The starting design was an antibody Fv set against a copper chaperone from Betaproteobacteria. Its VH domain lay mainly across the target's strands, while VL and the third VH loop met a helix.

Target sequence: MITLSVEKVKCGGCAANVKQAVLAKDPQAQVQVDVANKQVEIDSRLDGHTLATIVSQAGYPATLQA

Starting design: VH: QVQLVQSGAEVKKPGASVKVSCKGSGYTFTRYDMHWVRQAPGQRLEWIGEISPRFGSAKYNQKFKGRVTLTVDISASTAYMELSSLRSEDTAVYYCARLNGNSVYMELDIWGQGTLVTVSS VL: DVVMTQSPLSLPVTPGEPASISCRSSQSVYVPNVGYLLNWYLQKPGQSPQLLIYGASKRASGVPDRFSGSGSGTDFTLKISRVEAEDVGVYYCMQAVDEPYTFGQGTKVEIK

This is the structural model for those sequences.
């Protein structure tokens, strides 16, 4: 399970965008966006660096949490 | 088949609490978020909140924050909604509904049969 | 909160005739690169809601093609091309773009 910090996640629509970006690369992923805490929790076959890159490239700069 | 089976009807007094269960079957329980929605008599559907069995985190409609608790028991493939400090306006049918995890449109594709909770003095 | 407004609230129809239900949101439900987070549910008498249309225009599994959804911006329409007796019930639109997720008042479709 990977957690990303995503400062620009400010609304529910951002959640749909982030989820789509991840699911396009891993259709079996599970993604939960926590708008209040500006973080995204992901269960995926992809690693945290790859996921942070995917979400950032979708317009939501993301950093992998430790 | 995918189905959600809820616990039976409840009659409660004001000030009490109620806990409604929702058992999922026919699918991998941890792959789909669970939503809770209620419908008071003659009223529209009202979203209560959601819980992710995978992540164990819940989000609530602020109208209910402080009175509602969503939990899961993964080993039983069961979600629970507990509503405390009951009032007469909490009389409603309470539904669990599964979020389609393969879609980004946030649609609730499978619904439980509903649980009537009656709050009367 | 995003307010969802349906019209009409009551829709008596003659079997075999078309029906049209309007849903308007107080804010846009559009998400760039995704589409409209606008879903329709049917609650038949004595039953729980069932998914009918998602993403404004996509039919859920098993939904007959006489049902269609359309719209953009804040204005959405559900159409039934030829109403059948089994289509009676209350139709709800729902937005899922912003929490709390909200439903319209419902449109009760009945055979007259």
């Amino acid at each position: 399970m990977i957690t990303l910090s995503v400062e620009k996640v400010k609304c529910g629509g951002c959640a749909a965008n982030v989820k789509q970006a991840v699911l396009a690369k891993d259709p079996q992923a599970q993604v939960q966006v926590d708008v209040a805490n500006k973080q995204v929790e992901i269960d995926s076959r992809l690693d945290g660096h790859t996921l942070a890159t995917i979400v950032s490239q979708a317009g939501y700069p993301a950093t992998l949490q430790a | 088949q995918v189905q959600l089976v809820q616990s039976g009807a409840e009659v409660k007094k004001p000030g009490a609490s109620v806990k409604v269960s929702c058992k999922g079957s026919g699918y991998t329980f941890t792959r789909y978020d669970m939503h809770w929605v209620r419908q008071a008599p003659g009223q529209r559907l009202e979203w209560i909140g959601e819980i992710s069995p995978r992540f164990g985190s819940a989000k609530y409609n602020q109208k209910f924050k402080g009175r509602v608790t969503l939990t899961v028991d993964i080993s039983a493939s069961t979600a629970y909604m507990e509503l405390s400090s009951l009032r007469s306006e909490d009389t409603a049918v309470y539904y669990c509904a599964r979020l389609n995890g393969n879609s980004v449109y946030m649609e609730l594709d499978i619904w439980g049969q509903g649980t009537l909770v009656t709050v009367s003095s | 909160d995003v307010v969802m407004t349906q019209s009409p609230l009551s829709l008596p129809v003659t079997p075999g005739e078309p029906a049209s239900i309007s849903c308007r949101s107080s804010q846009s439900v559009y998400v760039p690169n995704v589409g409209y987070l606008l879903n329709w549910y049917l609650q038949k008498p004595g039953q729980s809601p069932q998914l009918l249309i998602y993403g404004a225009s996509k039919r859920a599994s098993g939904v007959p093609d006489r049902f269609s959804g359309s719209g953009s911006g804040t204005d959405f329409t559900l159409k039934i091309s030829r109403v059948e007796a089994e289509d009676v019930g209350v139709y709800y639109c729902m937005q899922a773009v912003d929490e709390p997720y909200t439903f319209g008042q419902g449109t009760k479709v009945e055979i007259k």

All structures and binding effects described here were computed, not measured. Numbering is sequential along each chain, and residues without a VH or VL label belong to the target.

On the strands, VH Phe55 rested among Met1, Gln30, Gln32, Glu41 and Ile42, and VH Arg54 formed a salt bridge with Asp43. On the helix, VH Val104 lay against Lys19 and Gln20, VL Val34 and VL Leu37 covered Ala16, and VL Val97 shared a backbone hydrogen bond with Gly13.

The first mutation, VH Met106Glu, replaced a CDR-H3 methionine that had no lasting contact with the target. The variant was predicted to be the stronger binder and became the incumbent, the design on which further mutations were made. The glutamate formed a salt bridge with Lys19, so the gain probably came from giving an idle position a complementary charge.

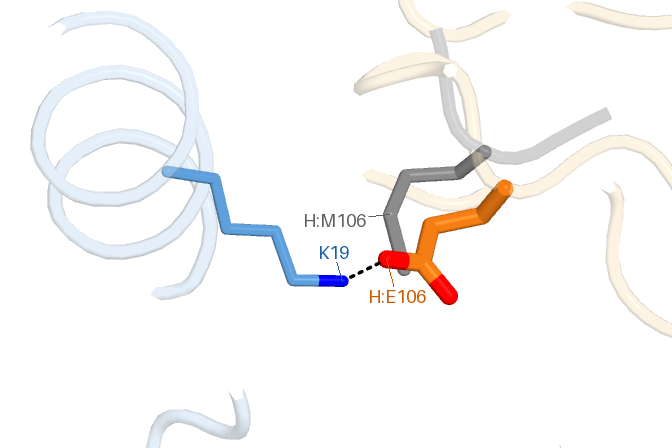
VH Met106Glu beside Lys19, with the old side chain in gray, the new one in orange and the target residue in blue. These views use one predicted model apiece and draw its polar contacts as dashes; the description keeps to bonds found in a majority of the models.

VH Phe55Ser removed the CDR-H2 ring that lay over Met1, Gln30 to Gln32 and Glu41 to Asp43. Modelled binding was weaker than in the incumbent, and the phenylalanine stayed. The serine hydrogen-bonded to Asp34 in a shifted pose, where the VH Thr30 backbone traded Gln30 for Gln32 and VH Arg31 let go of Gln28. A small hydroxyl group apparently could not replace the ring's broad coverage.

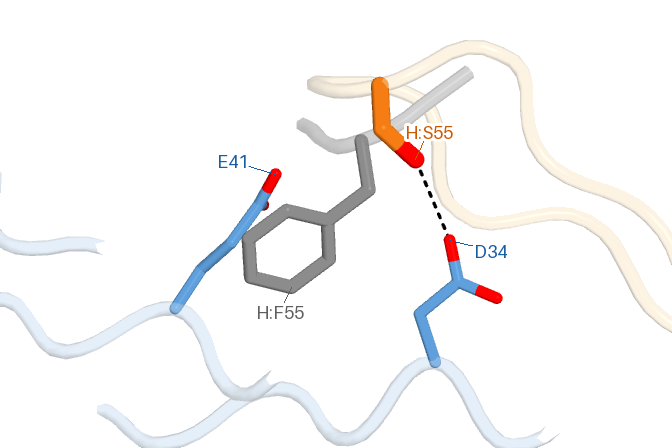
VH Phe55Ser with Asp34 and Glu41, the old binder overlaid on the new pose.

In CDR-H1, VH Arg31Phe exchanged an arginine that hydrogen-bonded to the Gln28 backbone. This design came out far behind the incumbent in predicted binding. The ring settled on Gln30, but VH Thr30, VH Arg54 and VH Phe55 all lost their contact with that residue, suggesting that the rigid newcomer had displaced its neighbours.

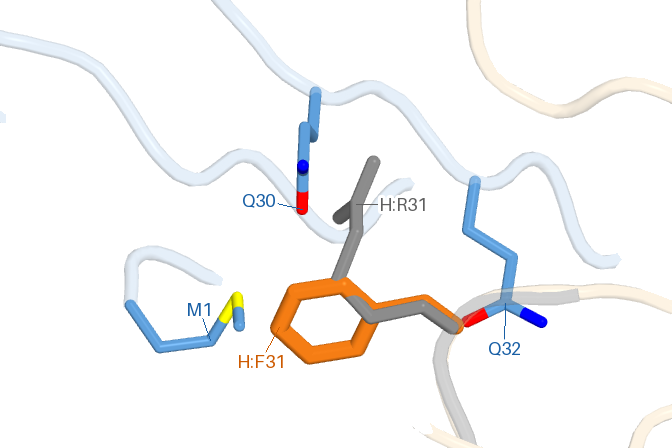
VH Arg31Phe with Met1, Gln30 and Gln32, the old binder overlaid on the new pose.

VH Asp33Asn, in the same loop, altered an aspartate that only grazed Gln32. The modelled complex suggested tighter binding, and the mutation was carried forward. The asparagine hydrogen-bonded to Gln32, and VH Asn102 gained a bond to the Pro27 backbone, although VL Val34 lost contact with Asn17. An amide can both donate and accept hydrogen bonds, which may suit a neutral glutamine better than a carboxylate does.

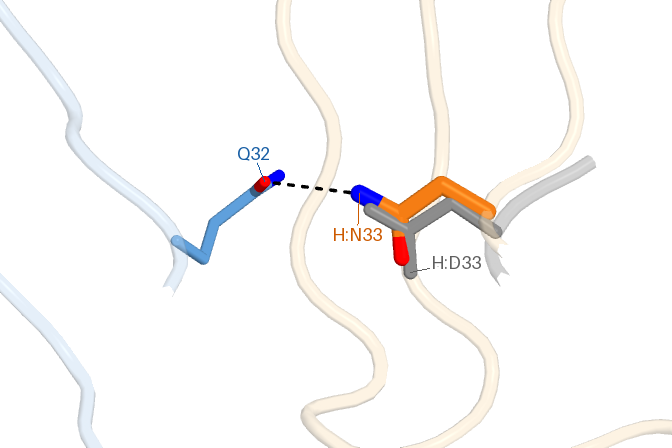
VH Asp33Asn with Gln32.

VH Ser52Gln lengthened a CDR-H2 residue that also lay just within reach of Gln32. The variant was predicted to lose a great deal of affinity and was discarded. The new side chain pressed against Gln32, while hydrogen bonds disappeared between VH Asn33 and Gln32, VH Ser57 and Glu41, and VH Lys59 and the Val33 backbone. Crowding of this polar network was the likely cause.

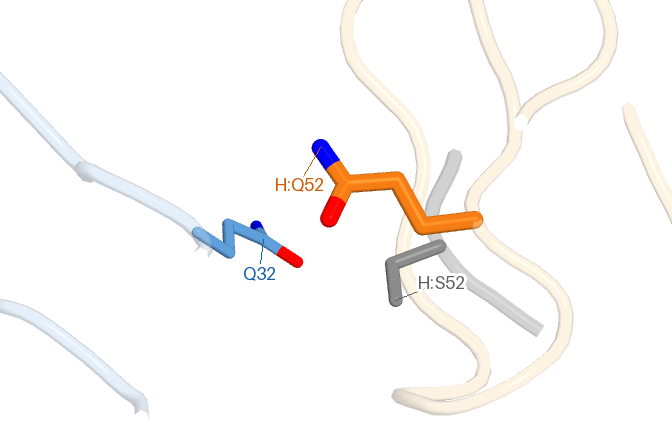
VH Ser52Gln with Gln32.

VH Ser52Ala removed the hydroxyl from the same serine at the edge of Gln32. In the model, the interface kept about the same strength, and the incumbent stood. Alanine sat against Gln32 without disturbing nearby bonds, so small size seemed to matter more here than polarity.

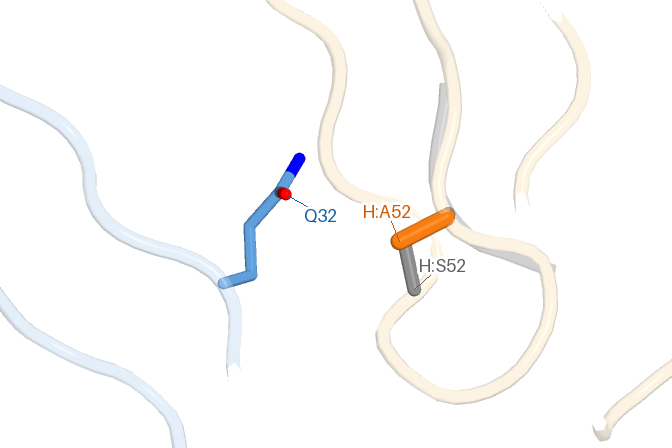
VH Ser52Ala with Gln32.

VH Arg31Lys kept the charge of an arginine that bonded to the Gln28 backbone and leaned on Gln30. The variant was predicted to be neither clearly stronger nor weaker, and arginine was retained. Lysine merely brushed both residues, and the bond from VH Asn102 to Pro27 was lost. These contacts thus appeared dispensable, pointing to the ring itself as the earlier problem with phenylalanine.

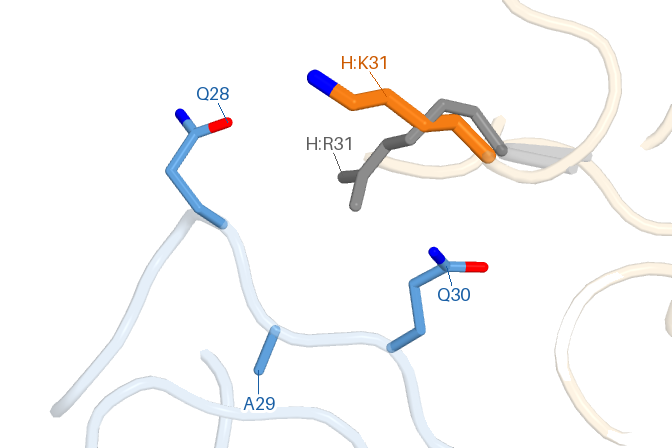
VH Arg31Lys with Gln28, Ala29 and Gln30.

In CDR-L1, VL Val34Ala trimmed a valine lying on Ala16 and Gln20. Computed binding was about as strong as in the incumbent, which remained in place. The alanine made no persistent contact, but VL Val31 now met Ala16 and may have compensated.

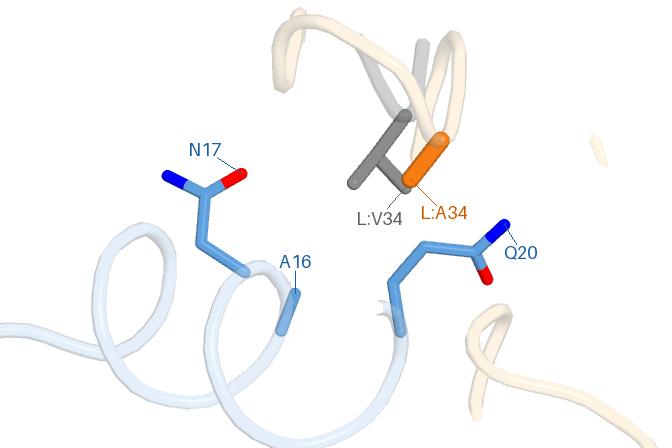
VL Val34Ala with Ala16, Asn17 and Gln20.

VH Arg54Asn replaced the CDR-H2 arginine that touched Met1 and Gln30 and paired with Asp43. The prediction put it level with the incumbent, and it was not adopted. Asparagine stayed against Gln30 and hydrogen-bonded to Asp43, suggesting that a neutral contact served about as well as the salt bridge.

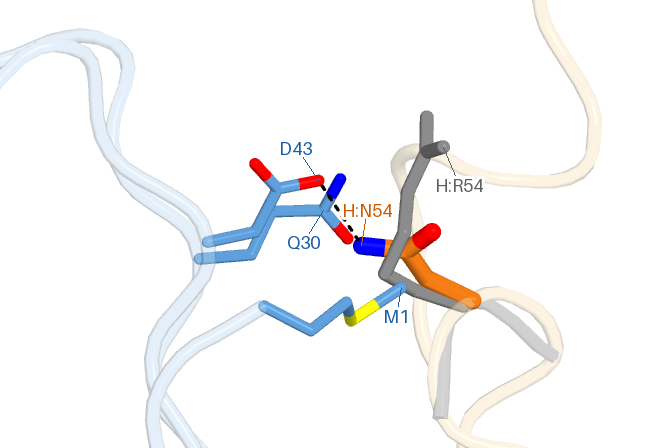
VH Arg54Asn with Met1, Gln30 and Asp43.

VH Arg54Leu put a hydrocarbon in place of that same partner of Asp43. The modelled complex indicated essentially unchanged binding, and arginine again stayed. Leucine rested on Gln30 and Asp43 with no polar bond at all. Any benefit of charge pairing here may have been offset by the cost of stripping water from the charges.

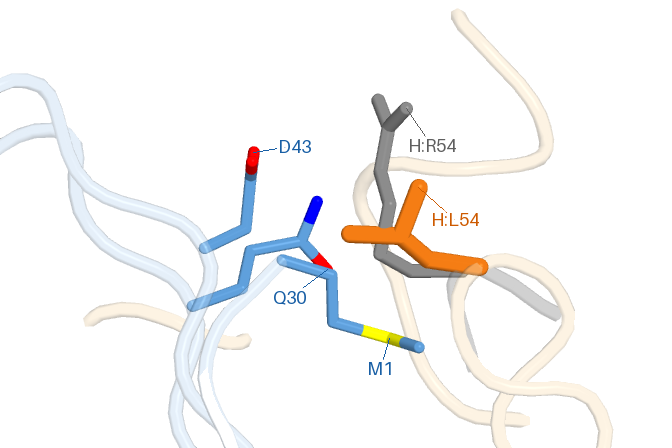
VH Arg54Leu with Met1, Gln30 and Asp43.

VH Arg31Asn/Asn33Asp changed the arginine that contacted Gln28 and Gln30 and returned the asparagine bonded to Gln32 to aspartate. The variant was expected to lose affinity and was set aside. VH Asn31 hydrogen-bonded to Gln30, whereas VH Asp33 scarcely reached Gln32, which bonded instead to VH Ser52 and VH Ser57. The bond from VH Asn102 to Pro27 also went. The loss agreed with the earlier preference for asparagine at VH 33, though the effect of VH Asn31 was not isolated.

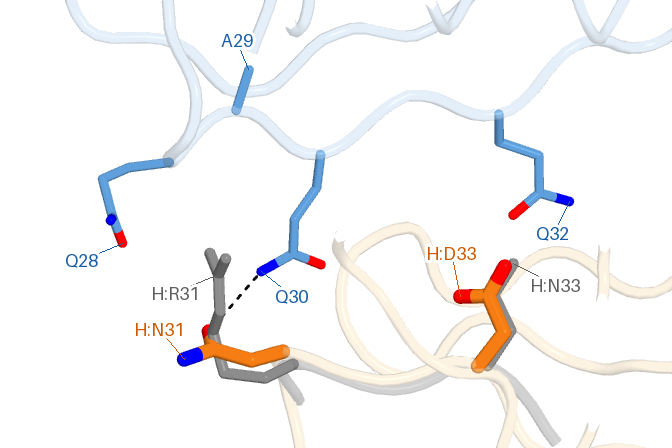
VH Arg31Asn/Asn33Asp with Gln28, Ala29, Gln30 and Gln32.

VH Leu99Phe enlarged a CDR-H3 residue in glancing contact with Lys19. The model showed an interface of similar strength, and the incumbent was kept. The ring's contact with Lys19 was just as marginal, so the added bulk probably had little to act on.

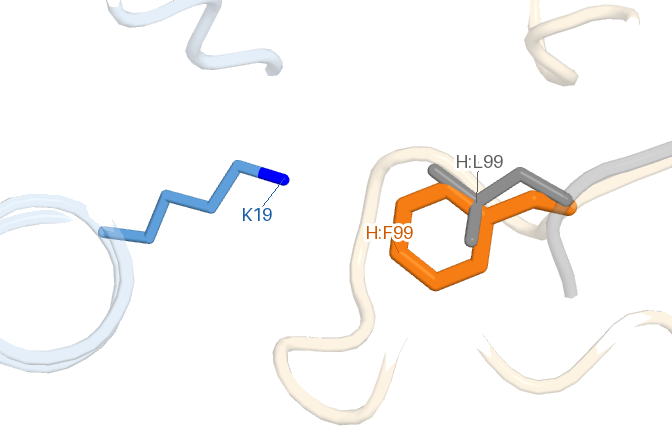
VH Leu99Phe with Lys19.

VL Leu37Phe made the same exchange in CDR-L1, where the incumbent's leucine touched Ala16 only lightly. The variant was predicted to be the weaker binder and was dropped. The ring lay on Ala16 and VL Val34 reached Asn17, but the backbone hydrogen bond between VL Val97 and Gly13 was lost. The larger side chain may have propped VL away from the start of the helix.

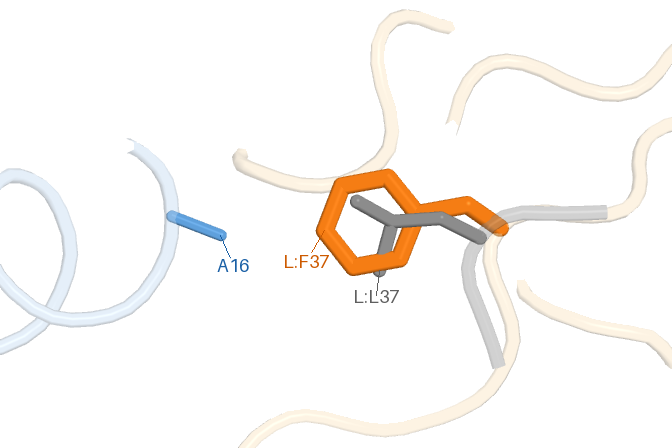
VL Leu37Phe with Ala16.

VH Val104Glu introduced a charge where a CDR-H3 valine lay against Lys19 and Gln20. Computed binding was weaker than in the incumbent, so valine remained. The glutamate touched the same residues without forming a salt bridge to Lys19. The pose shifted, with VH Arg31 leaving Gln28 and Gln30 for Met1 and Asp43. This site probably favored nonpolar contact with the stems of the target's side chains over an unpaired carboxylate.

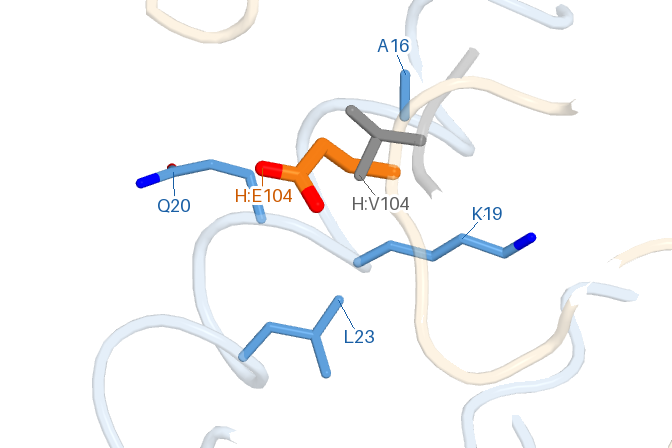
VH Val104Glu with Ala16, Lys19, Gln20 and Leu23.

VH Gly101Thr/VL Pro100Val changed residues in CDR-H3 and CDR-L3, neither of which had sustained contact with the target. The design came out ahead in predicted binding and became the incumbent. VH Thr101 lay against Gln32, while VL Val100 still made no lasting contact. In a shifted pose, the VH Thr30 backbone bonded to Gln32 instead of Gln30, VH Asn33 bonded to the Val33 backbone, VH Ser52 met Asp34, and VH Arg31 left Gln28. Replacing glycine or proline changes the shapes a loop can adopt, so either mutation, or both, could have been responsible.

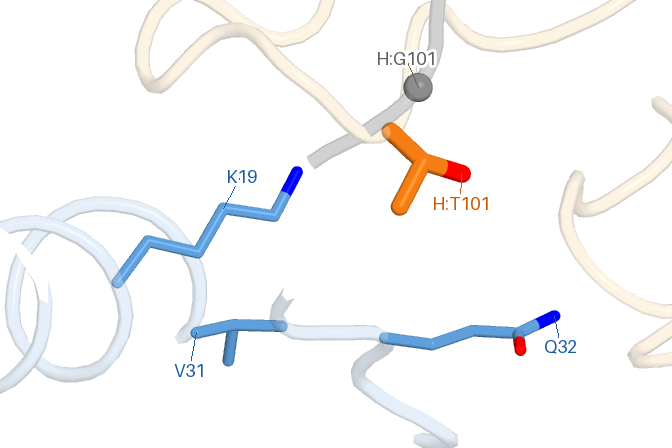
VH Gly101Thr with Lys19, Val31 and Gln32, the old binder overlaid on the new pose.

That design was the best overall, carrying VH Asp33Asn/Gly101Thr/Met106Glu and VL Pro100Val. It was predicted to bind far better than the starting design, and its interface was modelled with confidence. In its new seat, VH Arg31 paired with Asp43, VH Arg54 paired with Glu41, and VH Phe55 rested on Asp34.

Final design: VH: QVQLVQSGAEVKKPGASVKVSCKGSGYTFTRYNMHWVRQAPGQRLEWIGEISPRFGSAKYNQKFKGRVTLTVDISASTAYMELSSLRSEDTAVYYCARLNTNSVYEELDIWGQGTLVTVSS VL: DVVMTQSPLSLPVTPGEPASISCRSSQSVYVPNVGYLLNWYLQKPGQSPQLLIYGASKRASGVPDRFSGSGSGTDFTLKISRVEAEDVGVYYCMQAVDEVYTFGQGTKVEIK

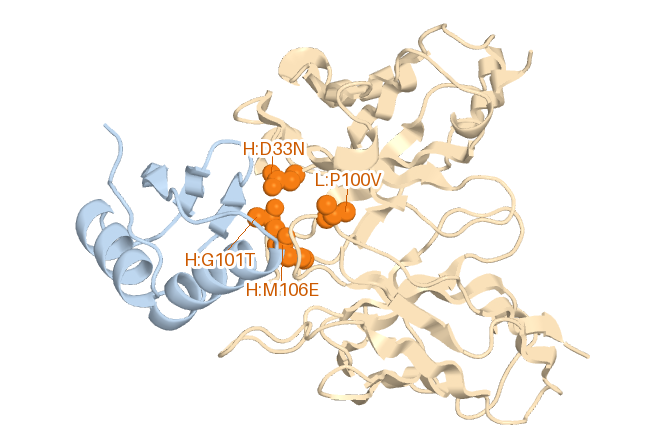
The whole final complex, with the target in pale blue, the binder in pale orange and the side chains that differ from the start as orange spheres.

Against this target, the predictions favored a binder that held both the helix and the strands. At the helix, they favored glutamate at VH 106 to pair with Lys19, a nonpolar valine at VH 104, and CDR-L3 close enough for backbone hydrogen bonds to Gly12 and Gly13. On the strands, they favored a neutral amide at VH 33 facing Gln32, a small residue at VH 52 and the aromatic ring at VH 55. VH Thr101 and VL Val100 were supported only as a pair. VH 54, VH 99 and VL 34 tolerated the substitutions tried, as VH 31 tolerated lysine, although all were examined before the final shift in pose. The changes to avoid were a ring at VH 31 or VL 37, a long side chain at VH 52, serine at VH 55 and an acid at VH 104, each of which touched the target but cost contacts elsewhere.